User: What surface of the target does this minibinder cover? The target is a STAS/SEC14 domain-containing protein from Hymenobacter, and the binder has 76 residues.

Target sequence: MCSLLPASSICFENPLAVIAEEARGQYLRVVWKRAPWHLSAAQTVMEQLLVCLRRTGWGKILVKQPPMPAFPVSYHTWLLYNWLPRAQAAGAWCFALIPPRDLFAHVGYADFLSQLRQRGVHYTVADSREQAIAWLQQQTPTG

Starting binder: MISEEELIKRVENYLKEHGLISEEVSETEGYNIAGIAELIEAYRNGKPRAKKNLRDLLKHLGFSEEEIEKVFSYFL

The predicted pose of the binder on its target:
């Protein structure tokens, strides 16, 4: 028996997303589903991610976007001005991001990534969950 | 130090009393209240950039500079 530890533990799930606590790598994982989108429902998911963050203290976060639809600018600006500073204050410091594959959704996401870079957020863009996990495993807190 | 839950209530009451949010708080307004309260708490806990982040959030929400300074005076 090499390992019997659970690979993941779901801390929140609804029609829009699954949030899992990945104990092996001490990171949080958000996987968005292909579902009808609206602002408050997306905000609810990210508010629950803050709950998981506070509970675990794990500052590494993997986010996988759905292939579509594009998330609107209002959601991205809420993330930048409201959610992100609160997450950082709670200990989030490292993000692995898997962007949408749809061309139009990807263009809007690129603007969001530019805003993260301008704010000095420590992140990478990954093509797959495996690449995102590998990158997160290599990251060491500076502080 | 008051609980985070109590701080959220105080922020909500302050904003209502000053006409800055609706009397019937929408779900999105609730998330904004939580954001304000949590950044106040971050400031009180000495987290770097908390005051700047709170100012940026309040500006994003459309608060005037005068309203922002009153929030700082009342909560910080």
């Amino acid at each position: 028996m090499c390992s019997l530890l659970p690979a993941s533990s779901i801390c929140f799930e609804n029609p829009l997303a699954v949030i899992a606590e990945e104990a092996r790598g001490q990171y949080l994982r958000v996987v968005w589903k292909r579902a009808p989108w609206h602002l408050s429902a997306a905000q609810t998911v990210m508010e629950q991610l803050l709950v998981c963050l506070r509970r675990t203290g794990w500052g590494k976060i993997l986010v996988k976007q759905p292939p579509m639809p594009a998330f609107p600018v209002s959601y991205h600006t809420w993330l930048l001005y409201n959610w992100l500073p609160r997450a950082q204050a709670a200990g989030a410091w490292c993000f692995a991001l898997i962007p949408p594959r749809d061309l139009f959704a990807h263009v809007g996401y690129a603007d969001f990534l530019s805003q993260l870079r301008q704010r000095g957020v420590h992140y990478t863009v990954a093509d797959s969950r495996e690449q995102a996990i590998a990158w997160l495993q290599q990251q060491t807190p500076t502080g | 130090m008051i609980s985070e839950e109590e701080l959220i209530k105080r922020v909500e009451n302050y904003l209502k009393e000053h006409g800055l949010i609706s009397e019937e708080v929408s779900e999105t307004e609730g998330y904004n209240i939580a954001g304000i309260a949590e950044l106040i708490e971050a400031y009180r806990n000495g987290k770097p950039r908390a005051k700047k982040n709170l100012r940026d959030l309040l500006k994003h929400l459309g608060f005037s500079e005068e309203e922002i300074e009153k929030v700082f005076s009342y909560f910080l």

Reply: The binder's second and third helices cover a helical surface with two parts. One includes the target's polar Ser40, Gln43 and Thr44 and its charged Glu47 and Arg54. The other includes its Tyr81, Asn82, Pro85 and Arg86. All structures and outcomes here come from comparing computed models, and none is measured.

User: Consider Glu27→Tyr with Glu29→Asp. Does that raise, lower or preserve predicted binding?

Reply: It lowers it, so the starting design stays. Binder Glu27 rests against target Ser40, while Glu29 has no steady partner. The mutant cannot be placed reliably on the target. A bulky ring may fit poorly beside the small serine, but neither change is tested alone.

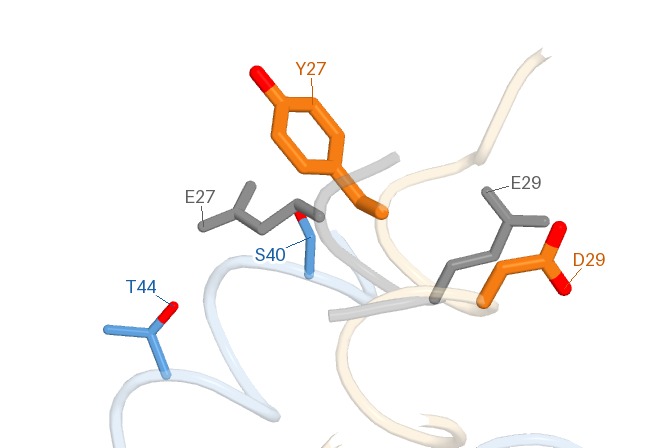
Glu27→Tyr and Glu29→Asp with target Ser40 and Thr44, showing old side chains in gray, new ones in orange and target residues in blue. Dashes in these pictures mark polar contacts in a single prediction; the discussion ignores those that don't recur across predictions.

User: Is the mutant with Ile2→Glu, Leu39→Phe, Lys47→Asn and His60→Ile predicted to bind more tightly than the start?

Reply: Yes, more tightly in the prediction, and all four changes carry forward. Binder Phe39 lies against target Pro85 and Arg86 as leucine did, and Ile60 keeps histidine's contact with target Tyr81 while adding Thr77. Binder position 47 gives up a faint touch on target Ala89, and position 2 has no steady contact either way.

Elsewhere, binder Tyr31 gains target Ser40 and binder Asp56 gains target Tyr81. Binder Glu38 is no longer close to the like charge of target Glu47, though binder Asn32 loses its hydrogen bond to target Asn82. Better nonpolar packing may explain the gain, but no single change can claim it.

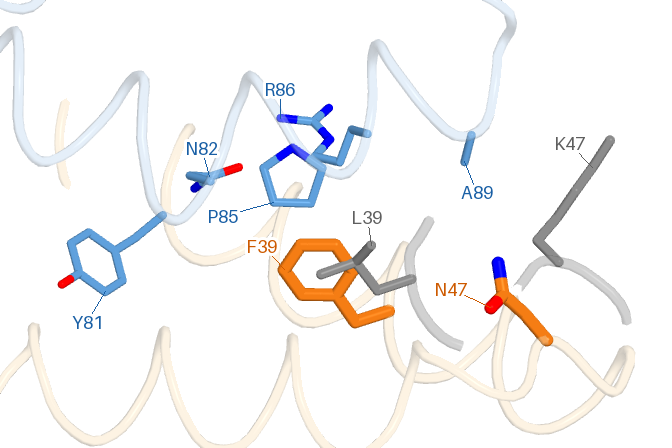
Leu39→Phe and Lys47→Asn with target Pro85, Arg86 and Ala89.

User: Would Asp56→Tyr with Ile60→Val hurt how this binder sticks?

Reply: Yes, it's predicted to hurt badly, so neither is kept. Both positions sit in the third helix, against target Tyr81. The new tyrosine only grazes that ring despite its size, and the shorter valine holds Tyr81 but loses target Thr77. Thinner packing over this patch is a plausible cause.

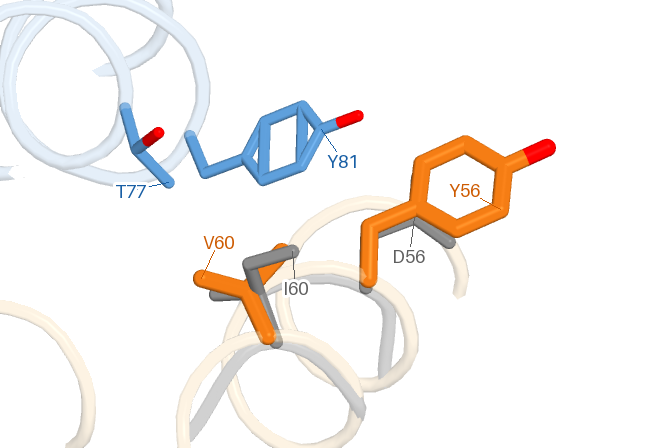
Ile60→Val and Asp56→Tyr with target Thr77 and Tyr81.

User: Can I order Tyr31→Thr with Asn47→Met without worrying about losing binding?

Reply: No, predicted binding drops sharply, and no dependable bound arrangement emerges. Binder Tyr31, in the second helix, touches target Ser40, Gln43, Thr44, Glu47 and Trp78, with a hydrogen bond to Thr44 and a backbone one to Asn82. Threonine is probably too short to span that surface. Binder Asn47, in a loop with no steady contact, is the less likely cause.

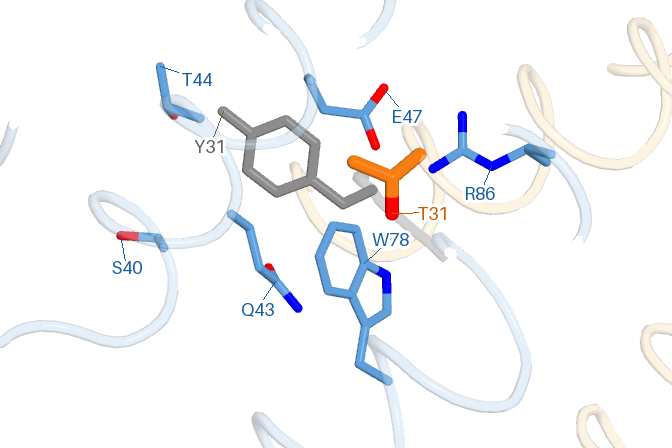
Tyr31→Thr with target Ser40, Gln43, Thr44, Glu47 and Trp78.

User: Take Tyr31→Phe with Glu38→Ser. Does expected binding rise, fall or hold?

Reply: It is expected to hold, and the best design so far is unchanged. Phenylalanine keeps tyrosine's packing and backbone hydrogen bond, losing only the bond to target Thr44. Serine still touches target Arg86 but gives up glutamate's salt bridges to Arg54 and Arg86. The ring seems to matter more than its hydroxyl, and the bridges appear dispensable in this pairing.

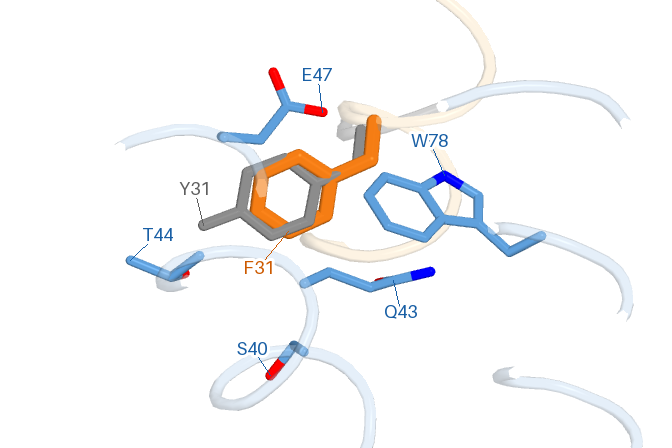
Tyr31→Phe with target Ser40, Gln43, Thr44, Glu47 and Trp78.

User: Does the mutant with Asn32→Val and Phe39→Leu bind more tightly in the model than the best design so far?

Reply: No, far less tightly by prediction, and its placement is uncertain. Beforehand, binder Asn32 only brushes target Trp78 and Asn82, while Phe39 covers target Pro85 and Arg86. Leucine made those same contacts in the starting design, which casts some suspicion on valine. It is less polar than asparagine and branches close to the backbone, though losing the ring may contribute too.

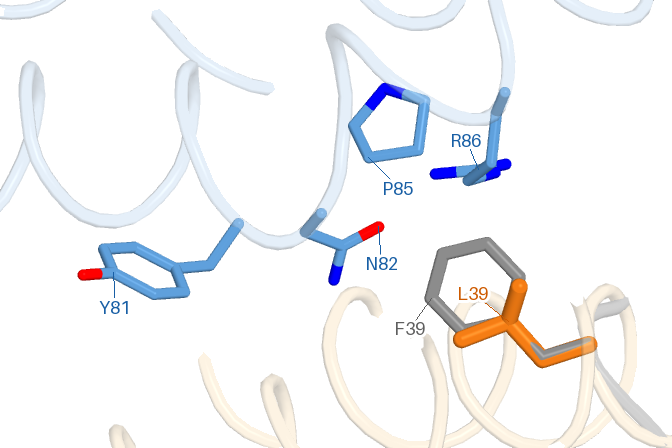
Phe39→Leu, overlaid on the earlier complex, with target Pro85 and Arg86.

User: Would Glu38→Asp, Asn47→Ala, Asn53→Val and Leu57→Val together weaken the binder's hold?

Reply: Yes, they are predicted to weaken it greatly, leaving no trustworthy fit. Three of the changes disturb contacts: binder Glu38 with the two target arginines, Asn53 with target Pro85, and Leu57 with target Tyr81 and Asn82. Valine has less reach than leucine and suits helices less well, so the third helix may suffer, but the four effects cannot be separated.

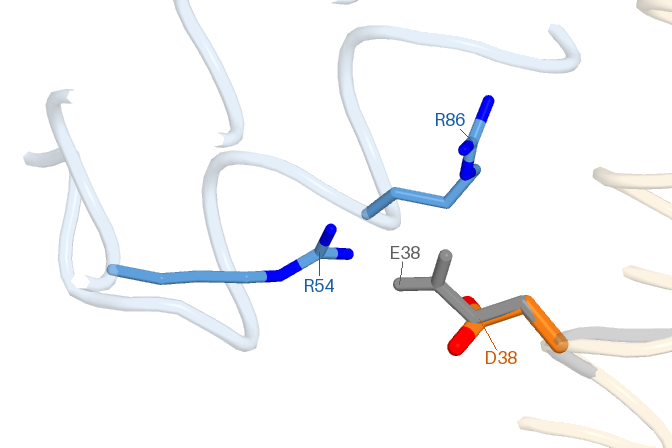
Glu38→Asp, overlaid on the earlier complex, with target Arg54 and Arg86.

User: Is Tyr31→Phe with Glu38→Lys safe to order if I want to keep binding?

Reply: No, binding is expected to fall steeply, and the mutant finds no convincing position. It differs from the tolerated Phe31 and Ser38 mutant only at binder position 38, which points to lysine. A positive charge there is probably repelled by target Arg54 and Arg86, the residues that glutamate pairs with.

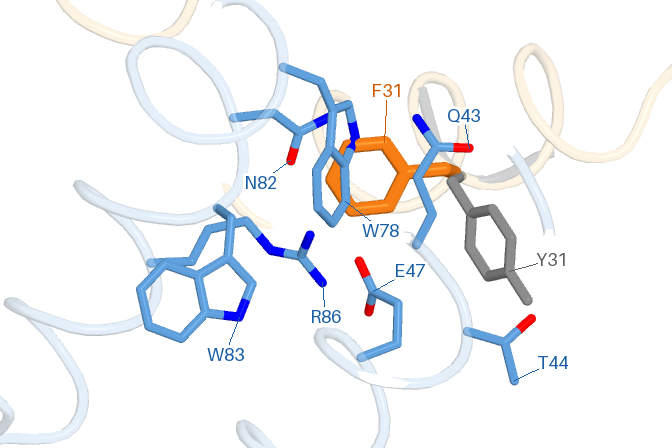
Tyr31→Phe, overlaid on the earlier complex, with target Gln43, Thr44, Glu47 and Trp78.

User: Consider Phe39→Tyr with Leu57→Arg. Is predicted binding raised, lowered or preserved?

Reply: It is lowered a great deal, with no reliable new contacts to read. Binder Phe39 and Leu57 lay nonpolar surface over the adjoining target residues Tyr81, Asn82, Pro85 and Arg86. Burying a hydroxyl or a charge there probably costs favorable contact with water, and either change could be responsible.

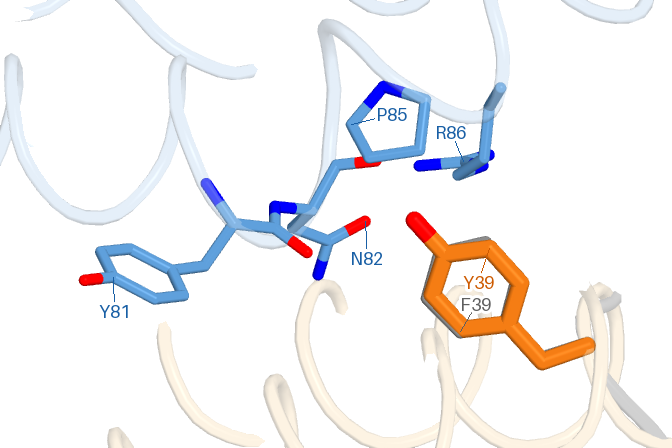
Phe39→Tyr, overlaid on the earlier complex, with target Tyr81, Asn82, Pro85 and Arg86.

User: Should I expect Thr28→Asp with Gly35→Ala to bind more tightly than the best design so far?

Reply: No, expect it to bind much less tightly. Aspartate keeps threonine's hydrogen bond to target Gln43 but loses its contact with the target's Leu39. Alanine presses on target Arg86, where glycine only skimmed Asn82 and Arg86. Binder Asn32 regains its bond to target Asn82, yet binder Tyr31 loses both target Trp78 and its backbone bond to Asn82. The added methyl group may nudge the second helix out of place.

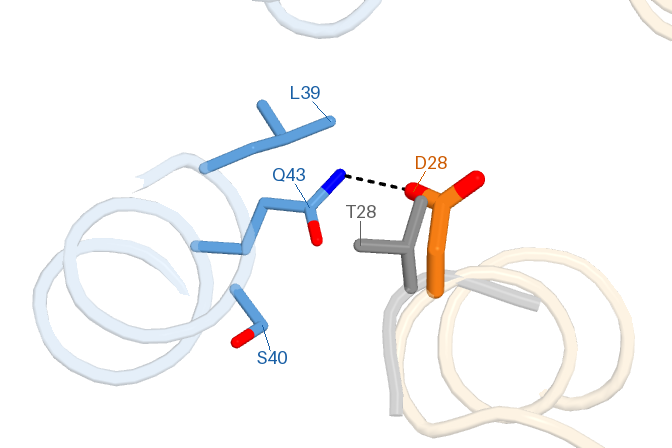
Thr28→Asp with target Leu39, Ser40 and Gln43.

User: Would Asn13→Asp with Glu38→Asp hurt binding?

Reply: No, it's actually predicted to help, and both changes join the best design so far. Binder Asp38 keeps the salt bridges to target Arg54 and Arg86, and binder Asn32 again hydrogen bonds to target Asn82. A shorter acid may hold the arginines with less flexibility to lose. Position 13, in the binder's first helix, has no steady contact before or after, but an indirect contribution is possible.

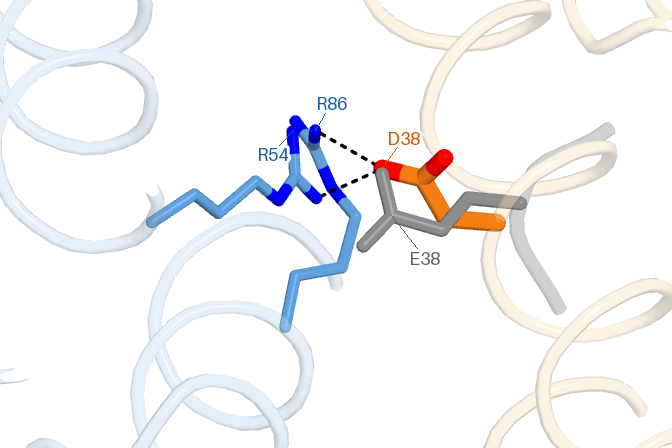
Glu38→Asp with target Arg54 and Arg86.

User: Can I order Asn32→Tyr with Asp38→Gln and count on keeping binding?

Reply: No, modelled binding drops heavily, and the binder has no well-defined seat. The changes remove the asparagine that bonds to target Asn82 and the charge that pairs with the arginines. Neutral serine was tolerated at binder position 38 in an earlier background, so crowding by the large Tyr32 is a reasonable suspicion.

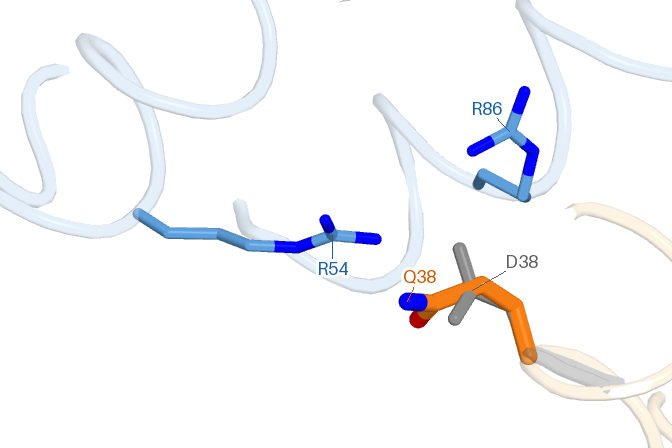
Asp38→Gln, overlaid on the earlier complex, with target Arg54 and Arg86.

User: Take Ala42→Leu with Val71→Leu. Does that raise, lower or preserve computed binding?

Reply: It raises it, and both changes are kept. Binder Ala42 has no steady contact, whereas leucine reaches from the second helix to target Ala89. That added nonpolar contact is the likeliest explanation. Position 71, in the binder's fourth helix, stays off the interface, although it could affect the binder's own packing.

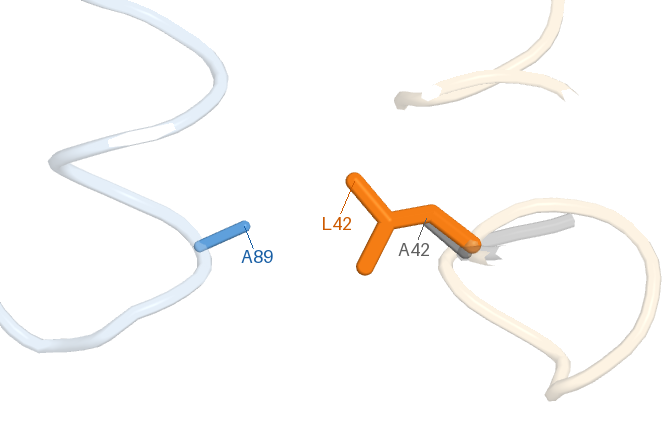
Ala42→Leu with target Ala89.

User: Is the mutant with Glu27→Gln and Tyr31→Phe predicted to bind more tightly than that?

Reply: No, the prediction is about level, so it is not adopted. Glutamine touches and hydrogen bonds to target Ser40 just as glutamate does, suggesting that the charge is unnecessary. Phenylalanine again keeps the ring's contacts without the bond to target Thr44.

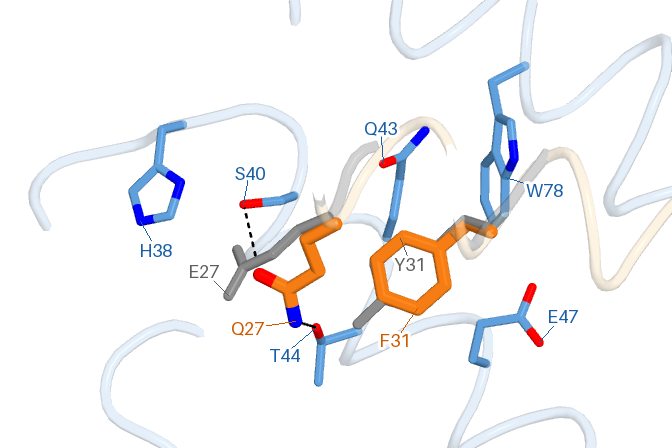
Tyr31→Phe and Glu27→Gln with target Ser40, Gln43, Thr44, Glu47 and Trp78.

User: Would Gly35→Val, Leu42→Met, Asn53→His and Leu57→Tyr harm the binder's grip?

Reply: Yes, the predicted harm is large, and the binder sits differently. Val35 moves from beside target Asn82 and Arg86 to Pro69, and Met42 trades target Ala89 for a faint touch on Arg34. His53 loses target Pro85, while Tyr57 leaves target Tyr81 and Asn82 for Ala35 and Pro36. The added bulk probably cannot fit the original interface, though no one change is isolated.

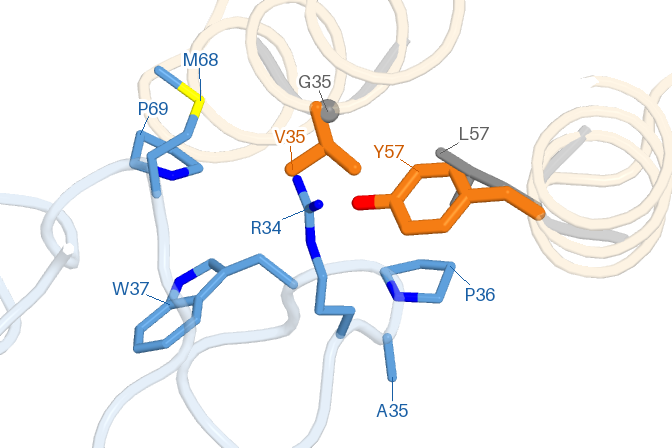
Leu57→Tyr and Gly35→Val with target Arg34, Ala35, Pro36 and Pro69.

User: Could I order Tyr31→Met, Phe39→Tyr, Ile60→His and Ser73→Lys without risking binding?

Reply: No, expected binding is far weaker, with no credible placement, so these are set aside. Methionine removes the ring that spans target Thr44 and Trp78, tyrosine adds a hydroxyl near target Pro85, and histidine returns a more polar group beside target Tyr81. Binder Ser73 has no steady contact. Both mutants carrying Tyr39 fare poorly, but each has other changes that could explain it.

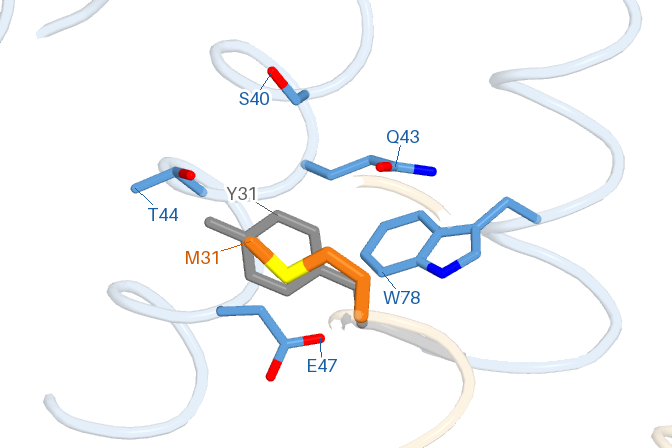
Tyr31→Met with target Ser40, Gln43, Thr44, Glu47 and Trp78.

User: Which design is best overall, and what does this target want?

Reply: The best carries Ile2→Glu, Asn13→Asp, Glu38→Asp, Leu39→Phe, Ala42→Leu, Lys47→Asn, His60→Ile and Val71→Leu. It is predicted to bind far better than the start, with a confidently modelled interface.

Final binder: MESEEELIKRVEDYLKEHGLISEEVSETEGYNIAGIADFIELYRNGNPRAKKNLRDLLKILGFSEEEIEKLFSYFL

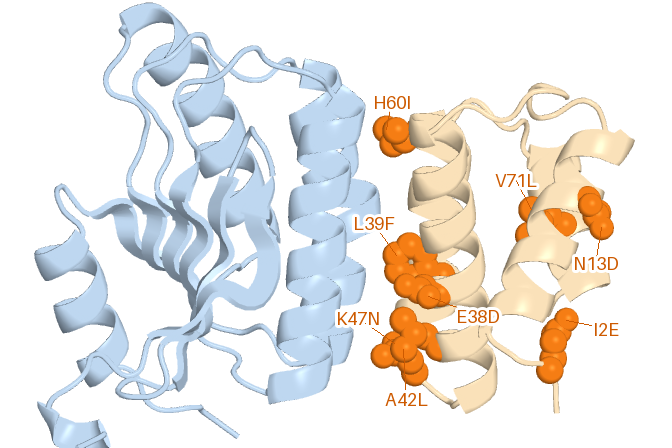
The whole final complex, with the target in pale blue, the binder in pale orange and side chains that differ from the start as orange spheres.

In the binder's second helix, the predictions favor an aromatic ring at 31, either tyrosine or phenylalanine, and hydrogen-bonding side chains at 27 and 28 for target Ser40 and Gln43. They favor aspartate at 38 facing target Arg54 and Arg86, phenylalanine at 39 over target Pro85, and leucine at 42 reaching target Ala89. In the third helix, Asn53 meets target Pro85, while Asp56 and the nonpolar Leu57 and Ile60 gather around target Tyr81.

The clearest thing to avoid is a positive charge at binder position 38. More tentatively, since the changes come in groups, the predictions disfavor losing the ring at 31, adding bulk at 27 or 35, replacing Asn32 with valine or tyrosine, and putting smaller or more polar side chains at 39, 57 and 60.